Scientist: This site on a GNAT family protein from Alphaproteobacteria mixes oily and aromatic side chains with charged ones, spread over helices, strands and loops. What chemistry should a minibinder bring to it?

The target is: MDLTAPGLSNSVISLEPLSEAHREALRATDAVAHMWISMPAIQRGAGFDVYFDYMLRCAKDGTDYALAILDPRDNDRFVGVTAFLGPSRIHRRVGIGYTWIEESLRGKGVYDAIKLLMIQRAIKWGAKRIEWLIEAPNTHAIESIERRGAVREGVLRQYHKLADGTWVDVVVLSLLRDEANATIERLEEALATART

The starting binder is: SMEAKLRSLLAQLEAVIDTDDEARIDEISEEFQDLLEANAMKEFSPEENRLIYAISKQLMDKGNKKFLNYLRDFFRAMGPF

Co-folded model of the target and the binder:
């Protein structure tokens, strides 16, 4: 099973490979503002198109697989992005990250729906280890996946240099194949409760 | 000027991009990266941005490893999440 084919969906969201059809929709979102925090200022004007072309190139090369998040309840409107990062078939390892959704959908269980689909696909693909690298100030994202059973392995000190020249720590979390069923159950329970 | 530097880099790149001169393409790529890093906080003009994109696209389409590694270092800074 490939990481991105067949498509991923449930009643809450649909995921499909990022493609040229998504460029202008992504450009128009608040996600662009978040990219500027991590990129040099020279990338703010040309940087979106360089970034978008790079994501398409990564998928072509098999190094990272960005996915468009669509809202099936709103005519498949583009609402965000997520990605499989650095998949290794030999080491049966894949990252999940770079997940962003528009503000109007936050706090409604959509992030848990995305996590569920992505974790299930990674396991079917053959992952033994799934990992997240999350910038330390993003405590809500760290706590969210940790609550679902991911293990905090440590902190990479001053791992990323932000566009403004400051450094941030990065937290490493992981989920192993043998732990995945419990995490899937927790996500399914959380989604069932959130629908009320 | 910044525009003049970018136009010069693009012209140099266009002269060699379809050749086997990987060393020359690498030199142009490194000069471009140094220029971007030295001006990380600059607000570039629309024409400067057009030139930055044109250079970037040619280097990416060629598969220039120095430039692809440079982009990975920035975009993978957001990391596996």
């Amino acid at each position: 099973m490939d990481l991105t084919a067949p498509g991923l969906s449930n009643s809450v969201i649909s995921l499909e490979p990022l493609s040229e059809a998504h460029r202008e929709a992504l450009r128009a979102t608040d996600a662009v503002a978040h990219m500027w925090i991590s990129m040099p200022a020279i990338q703010r004007g040309a940087g979106f198109d360089v970034y978008f072309d790079y994501m398409l190139r990564c998928a072509k090369d098999g190094t990272d697989y960005a996915l468009a998040i669509l809202d099936p309840r709103d005519n498949d409107r583009f609402v965000g992005v997520t990605a499989f990062l650095g998949p290794s078939r030999i080491h049966r390892r894949v990252g999940i990250g770079y997940t962003w959704i528009e503000e109007s959908l936050r706090g409604k269980g959509v992030y848990d729906a995305i996590k569920l689909l992505m974790i299930q696909r990674a396991i079917k693909w053959g992952a033994k280890r799934i990992e997240w690298l999350i910038e330390a100030p993003n405590t809500h994202a760290i706590e969210s996946i940790e609550r679902r059973g991911a293990v905090r392995e440590g902190v990479l000190r001053q791992y990323h240099k932000l566009a403004d020249g400051t450094w941030v720590d990065v937290v490493v979390l992981s989920l192993l194949r043998d732990e995945a069923n419990a995490t899937i159950e927790r996500l399914e329970e959380a989604l069932a409760t959130a629908r009320t | 000027s910044m525009e003049a530097k970018l136009r010069s880099l693009l012209a140099q790149l266009e002269a060699v991009i379809d050749t086997d001169d990987e060393a020359r393409i690498d030199e142009i790529s490194e000069e471009f990266q140094d220029l971007l890093e030295a001006n990380a906080m600059k607000e570039f003009s629309p024409e400067e941005n057009r030139l930055i994109y044109a250079i970037s696209k040619q280097l990416m389409d060629k598969g220039n490893k120095k430039f692809l590694n440079y982009l990975r270092d920035f975009f993978r800074a957001m990391g596996p999440f």

Colleague: Every structure and binding effect here is predicted by computation, not measured in a laboratory. Mutations are always in the binder, and each variant is compared with the working design, the best so far.

Scientist: Met41 rests on target Ala163, and Met78 on target Ser38 and Tyr98. Before I order M41T+M78I, does it hurt binding?

Colleague: No, it's predicted to be essentially neutral. Thr41 only grazes Ala163, while Ile78 keeps both partners and adds target Tyr51.

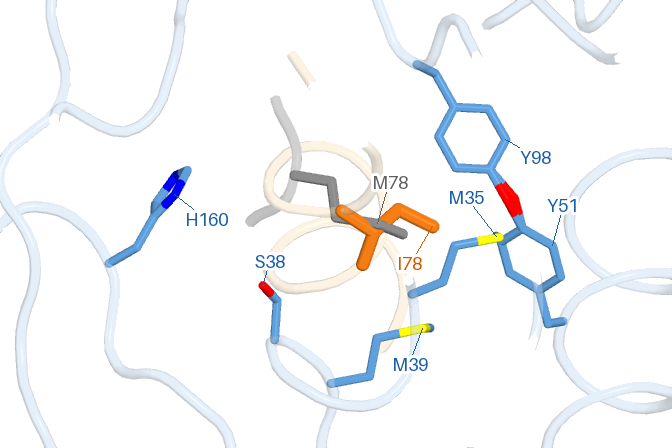
M78I, with the old side chain gray, the new one orange, and target residues including Ser38, Tyr51 and Tyr98 blue. In every panel, a dashed line is a polar contact in that particular model; the text counts only contacts that most of the models share.

Scientist: In helix 3, Asn49 meets target Gly45 and hydrogen-bonds to the backbone of target Ala46, and Ser56 meets target Val50. Assume N49L+S56I. Is binding predicted to drop?

Colleague: Yes, predicted to drop. Ile56 still meets Val50, but Leu49 loses the hydrogen bond and the binder shifts. Either mutation could be responsible.

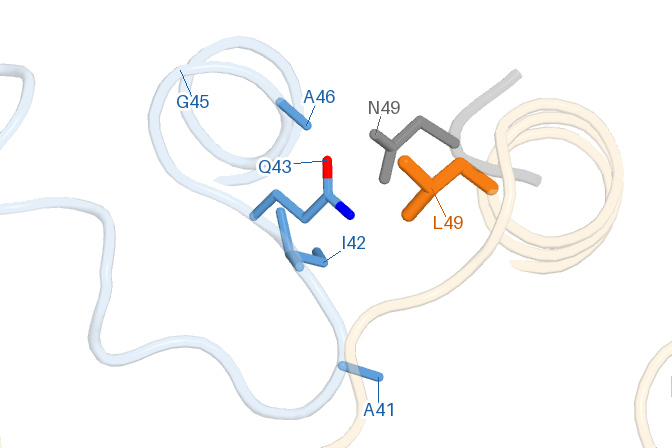
N49L beside target Ala41, Gly45 and Ala46.

Scientist: Lys42 has no steady partner, and Pro80 grazes target Gly97, Leu133 and Ile134. Does K42R+P80F strengthen, weaken or preserve binding?

Colleague: Preserves it, by this estimate. Arg42 brushes target Arg44, and Phe80 settles on target Leu133 and His160 without evident benefit.

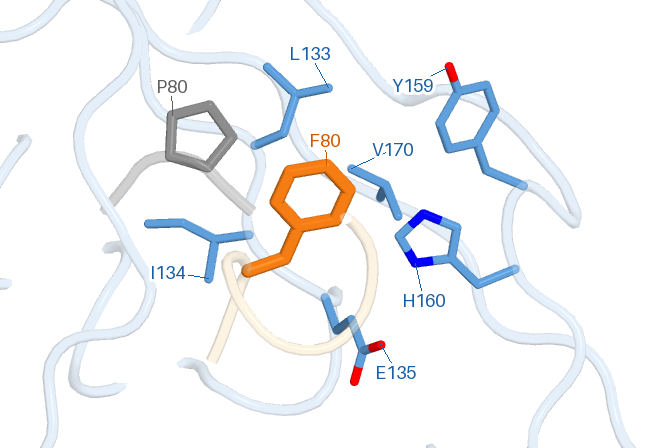
P80F near target Leu133 and His160, with the old binder overlaid on the new pose.

Scientist: Does M78S hurt, given that methionine's contacts with target Ser38 and Tyr98?

Colleague: No, the prediction is neutral. Ser78 hydrogen-bonds to the Ser38 backbone and touches target Met39, so a long oily side chain seems dispensable here.

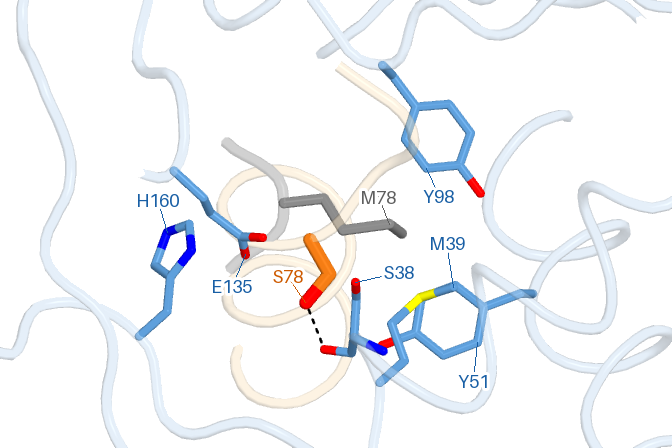
M78S beside target Ser38, Met39 and Tyr98.

Scientist: Phe44 has no steady contact, and Asn49 lies against target Gly45 and Ala46. With F44I+N49I, is binding expected to drop?

Colleague: No, it's expected to stay level. Ile44 reaches target Ala41, and Ile49 keeps both neighbors without the hydrogen bond, suggesting that bond isn't essential.

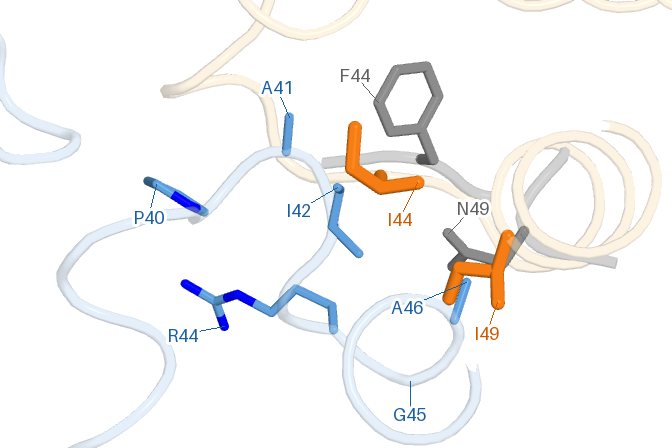
F44I+N49I beside target Ala41, Gly45 and Ala46.

Scientist: Leu68, in helix 4, leans on target Arg57. What's your estimate for L68D?

Colleague: Predicted binding weakens, although Asp68 forms a salt bridge with Arg57. Covering arginine's hydrocarbon stem may be worth more than pairing charges, which must shed water to meet.

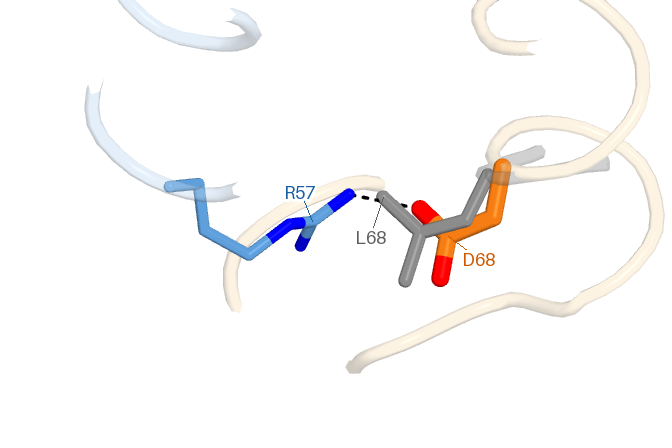
L68D beside target Arg57.

Scientist: Met60, in helix 3, contacts target Val50, Asp53 and Tyr54, and its backbone bonds to target Arg57. Met78 still meets target Ser38 and Tyr98. Would M60I+M78S hurt?

Colleague: No, it's predicted to help, and becomes the working design. Ile60 trades Val50 for packing against Arg57, and Ser78 hydrogen-bonds to the backbone of target Leu133. Since M78S alone is neutral, the branched isoleucine probably matters, perhaps in combination with the serine.

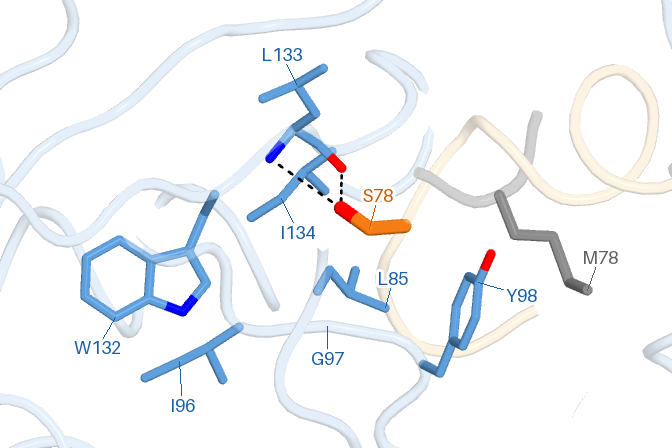
M78S beside target Gly97, Tyr98 and Leu133.

Scientist: Ile60 now covers target Asp53, Tyr54 and Arg57. Assuming I60N, does predicted binding fall?

Colleague: Yes, it's predicted to fall. Asn60 hydrogen-bonds to the Asp53 backbone but leaves Tyr54. That bond apparently cannot repay the lost nonpolar contact.

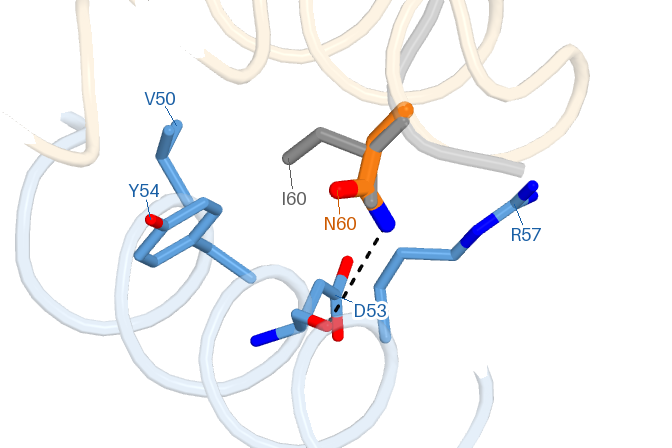
I60N beside target Asp53, Tyr54 and Arg57.

Scientist: Gly63, in a loop, grazes target Arg57, and Phe74, in helix 4, rests on target Met39 and Pro40. Which way does G63L+F74A go?

Colleague: Binding weakens greatly, by this prediction. No reliable bound arrangement emerges, so contacts can't explain it. Lost loop flexibility, lost bulk at position 74, or both could contribute.

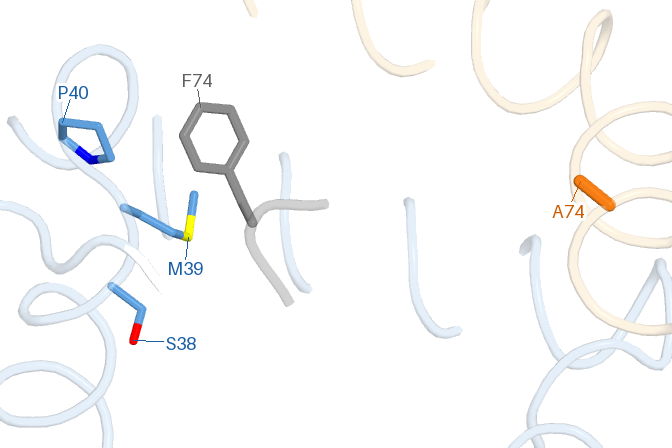
F74A near target Met39 and Pro40, with the variant overlaid on the earlier design's pose.

Scientist: Met41 now only brushes target Ala163, and Pro80 skims target Tyr98 and nearby residues. Before I order M41Q+P80F, does it hurt?

Colleague: No, it's computed as neutral. Gln41 finds no steady partner and Phe80 just skims target Tyr98 and Ile134, so both seem peripheral.

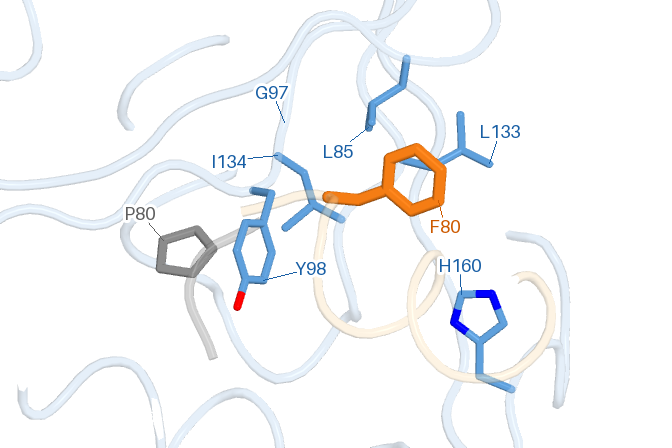
P80F near target Tyr98 and Ile134, with the old binder overlaid on the new pose.

Scientist: Glu43 has no steady contact here, and Lys57 grazes target Asp53. Is binding predicted to drop with E43N+K57Q?

Colleague: Yes, predicted to drop. Contacts at both positions are unchanged and don't explain it. Removing two charges might disturb longer-range attraction.

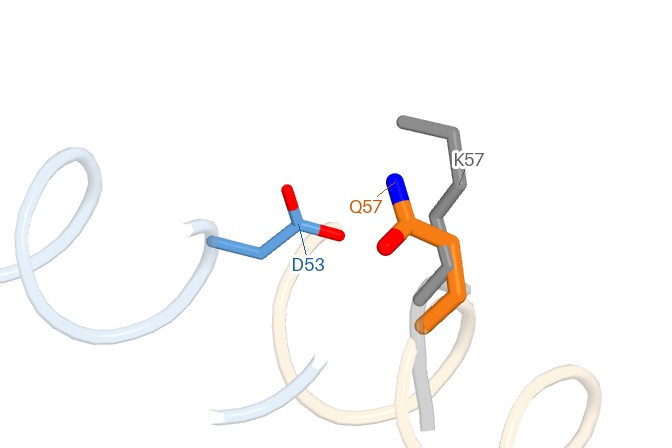
K57Q beside target Asp53.

Scientist: Ser78 bonds to the backbone of target Leu133, and Phe81 touches target Met35. Your best estimate for S78L+F81M?

Colleague: Predicted binding is preserved. Leu78 moves to target Ser38, while Met81 makes a backbone hydrogen bond with target Thr99 and touches target Tyr111. The tail seems to have several comparable resting places.

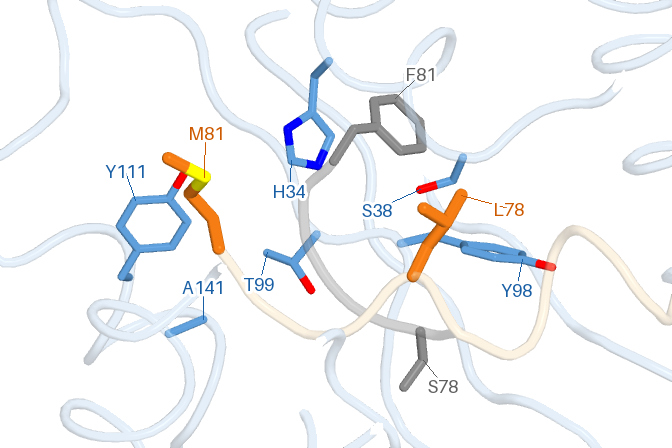
S78L+F81M near target Ser38, Thr99 and Tyr111, with the old binder overlaid on the new pose.

Scientist: S78W+P80Q replaces that same serine and the proline skimming target Tyr98. Does binding suffer?

Colleague: No, it's modelled as neutral. Trp78 lies against target Leu85, Gly95 and Leu133, while Gln80 makes only glancing contacts. New packing may offset the lost hydrogen bonds.

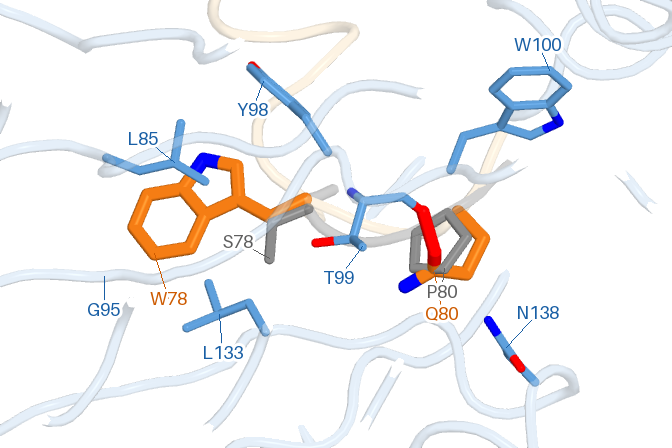
S78W+P80Q near target Leu85, Trp100 and Leu133.

Scientist: Assume S78I alone, again replacing the serine bonded to target Leu133. Is a drop predicted?

Colleague: No, binding is predicted to stay level. Ile78 meets target Glu135 and His160 instead, another sign of a tolerant position.

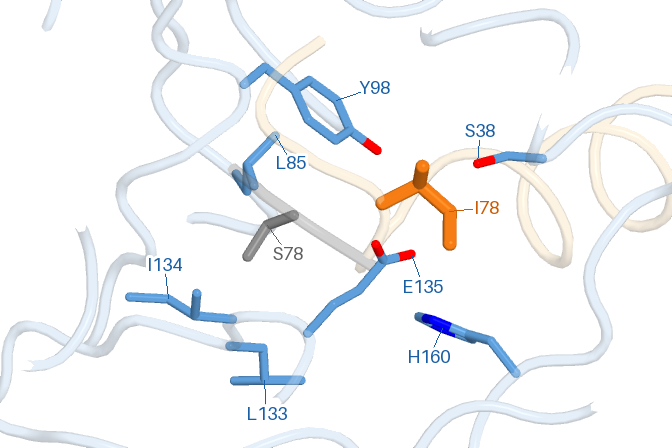
S78I beside target Leu133, Glu135 and His160.

Scientist: Lys57 lightly touches target Asp53, as Gly63 does target Arg57. Does K57Y+G63P strengthen, weaken or preserve binding?

Colleague: Weakens it greatly, in the prediction. Tyr57 presses on Asp53 and Pro63 still grazes Arg57, which explains little. Proline may strain a turn that glycine allows, though losing lysine's charge could also matter.

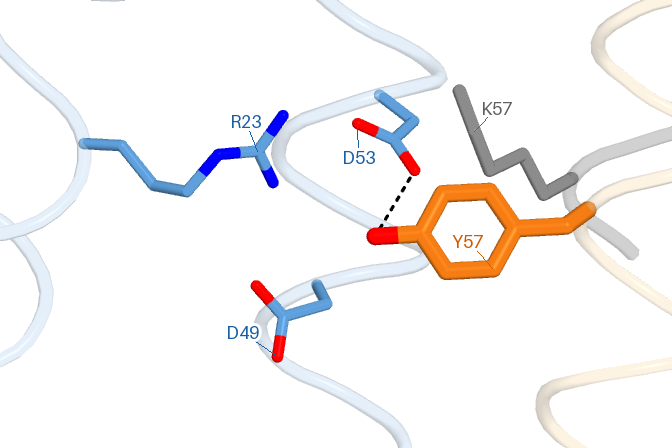
K57Y beside target Arg23, Asp49 and Asp53.

Scientist: Tyr70, in helix 4, brushes target Ile42, and Phe81 rests on target Met35. Does Y70W+F81L hurt?

Colleague: No, it's predicted to help, and both mutations join the working design. Trp70 lies against target Met39, and Leu81 against target Arg106. A broad indole ring plausibly suits methionine, but neither mutation is tested alone.

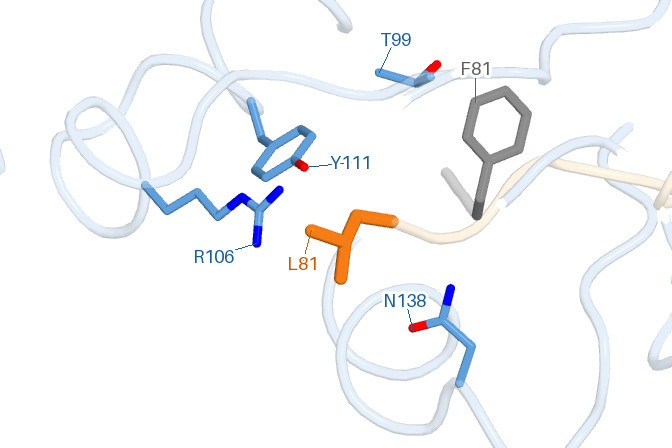
F81L near target Arg106 and Tyr111, with the old binder overlaid on the new pose.

Scientist: Back to Ile60, against target Asp53, Tyr54 and Arg57. With I60Q, is binding expected to drop?

Colleague: Yes, expected to drop. Gln60 still touches Asp53 and Tyr54 and adds hydrogen bonds to the backbones of target Val50 and Tyr54. As with asparagine, burying an amide probably costs more than its bonds return.

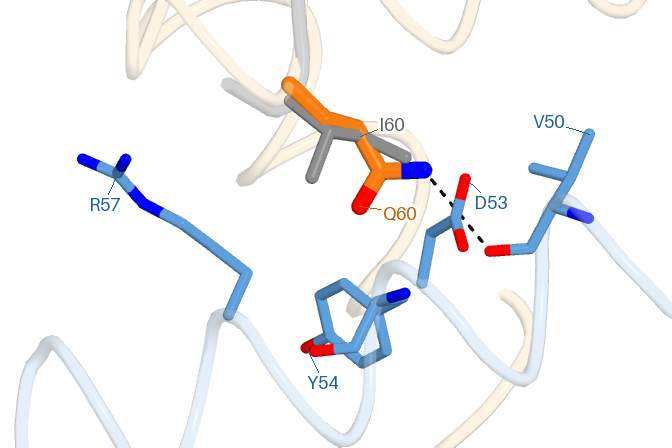
I60Q beside target Val50, Asp53, Tyr54 and Arg57.

Scientist: Phe74 now contacts target Trp36, Ser38 and Met39, with a backbone hydrogen bond to target Ile37. Your estimate for F74V?

Colleague: Predicted binding strengthens, so it's carried forward. Val74 pairs its backbone with that of Ser38, and binder Arg76 reaches target His160. The smaller side chain may let this stretch seat better.

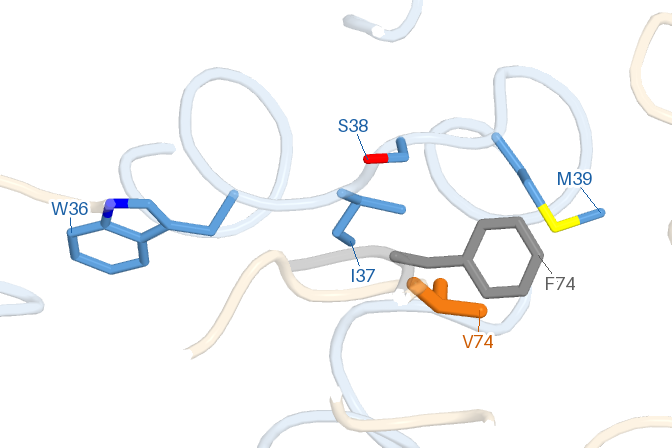
F74V beside target Trp36, Ile37, Ser38 and Met39.

Scientist: Which design comes out best overall?

Colleague: The one carrying M60I+Y70W+F74V+M78S+F81L. It's predicted to bind far better than the start, with a confidently modelled interface.

Its sequence is: SMEAKLRSLLAQLEAVIDTDDEARIDEISEEFQDLLEANAMKEFSPEENRLIYAISKQLIDKGNKKFLNWLRDVFRASGPL

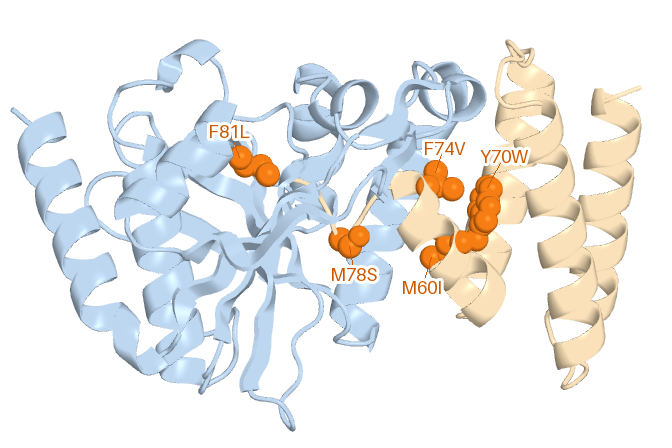
The final complex, with the target pale blue, the binder pale orange, and side chains that differ from the start as orange spheres.

Scientist: So what does this target want from a binder?

Colleague: The predictions favor nonpolar cover over the target helix bearing Val50, Tyr54 and Arg57, supplied by binder Ile60, Leu68, Leu71 and Phe75. They favor valine over phenylalanine at 74, and Trp70 together with Leu81. Binder Glu43, Arg72 and Arg76 form modelled salt bridges with target Arg44, Asp64 and Glu135 respectively, though their individual worth is untested. Binder positions 41, 78 and 80 accept varied side chains.

The predictions argue against amides at 60 and aspartate at 68, even when these add polar bonds. They also favor keeping binder Lys57 and especially Gly63, although that evidence comes only from paired mutations.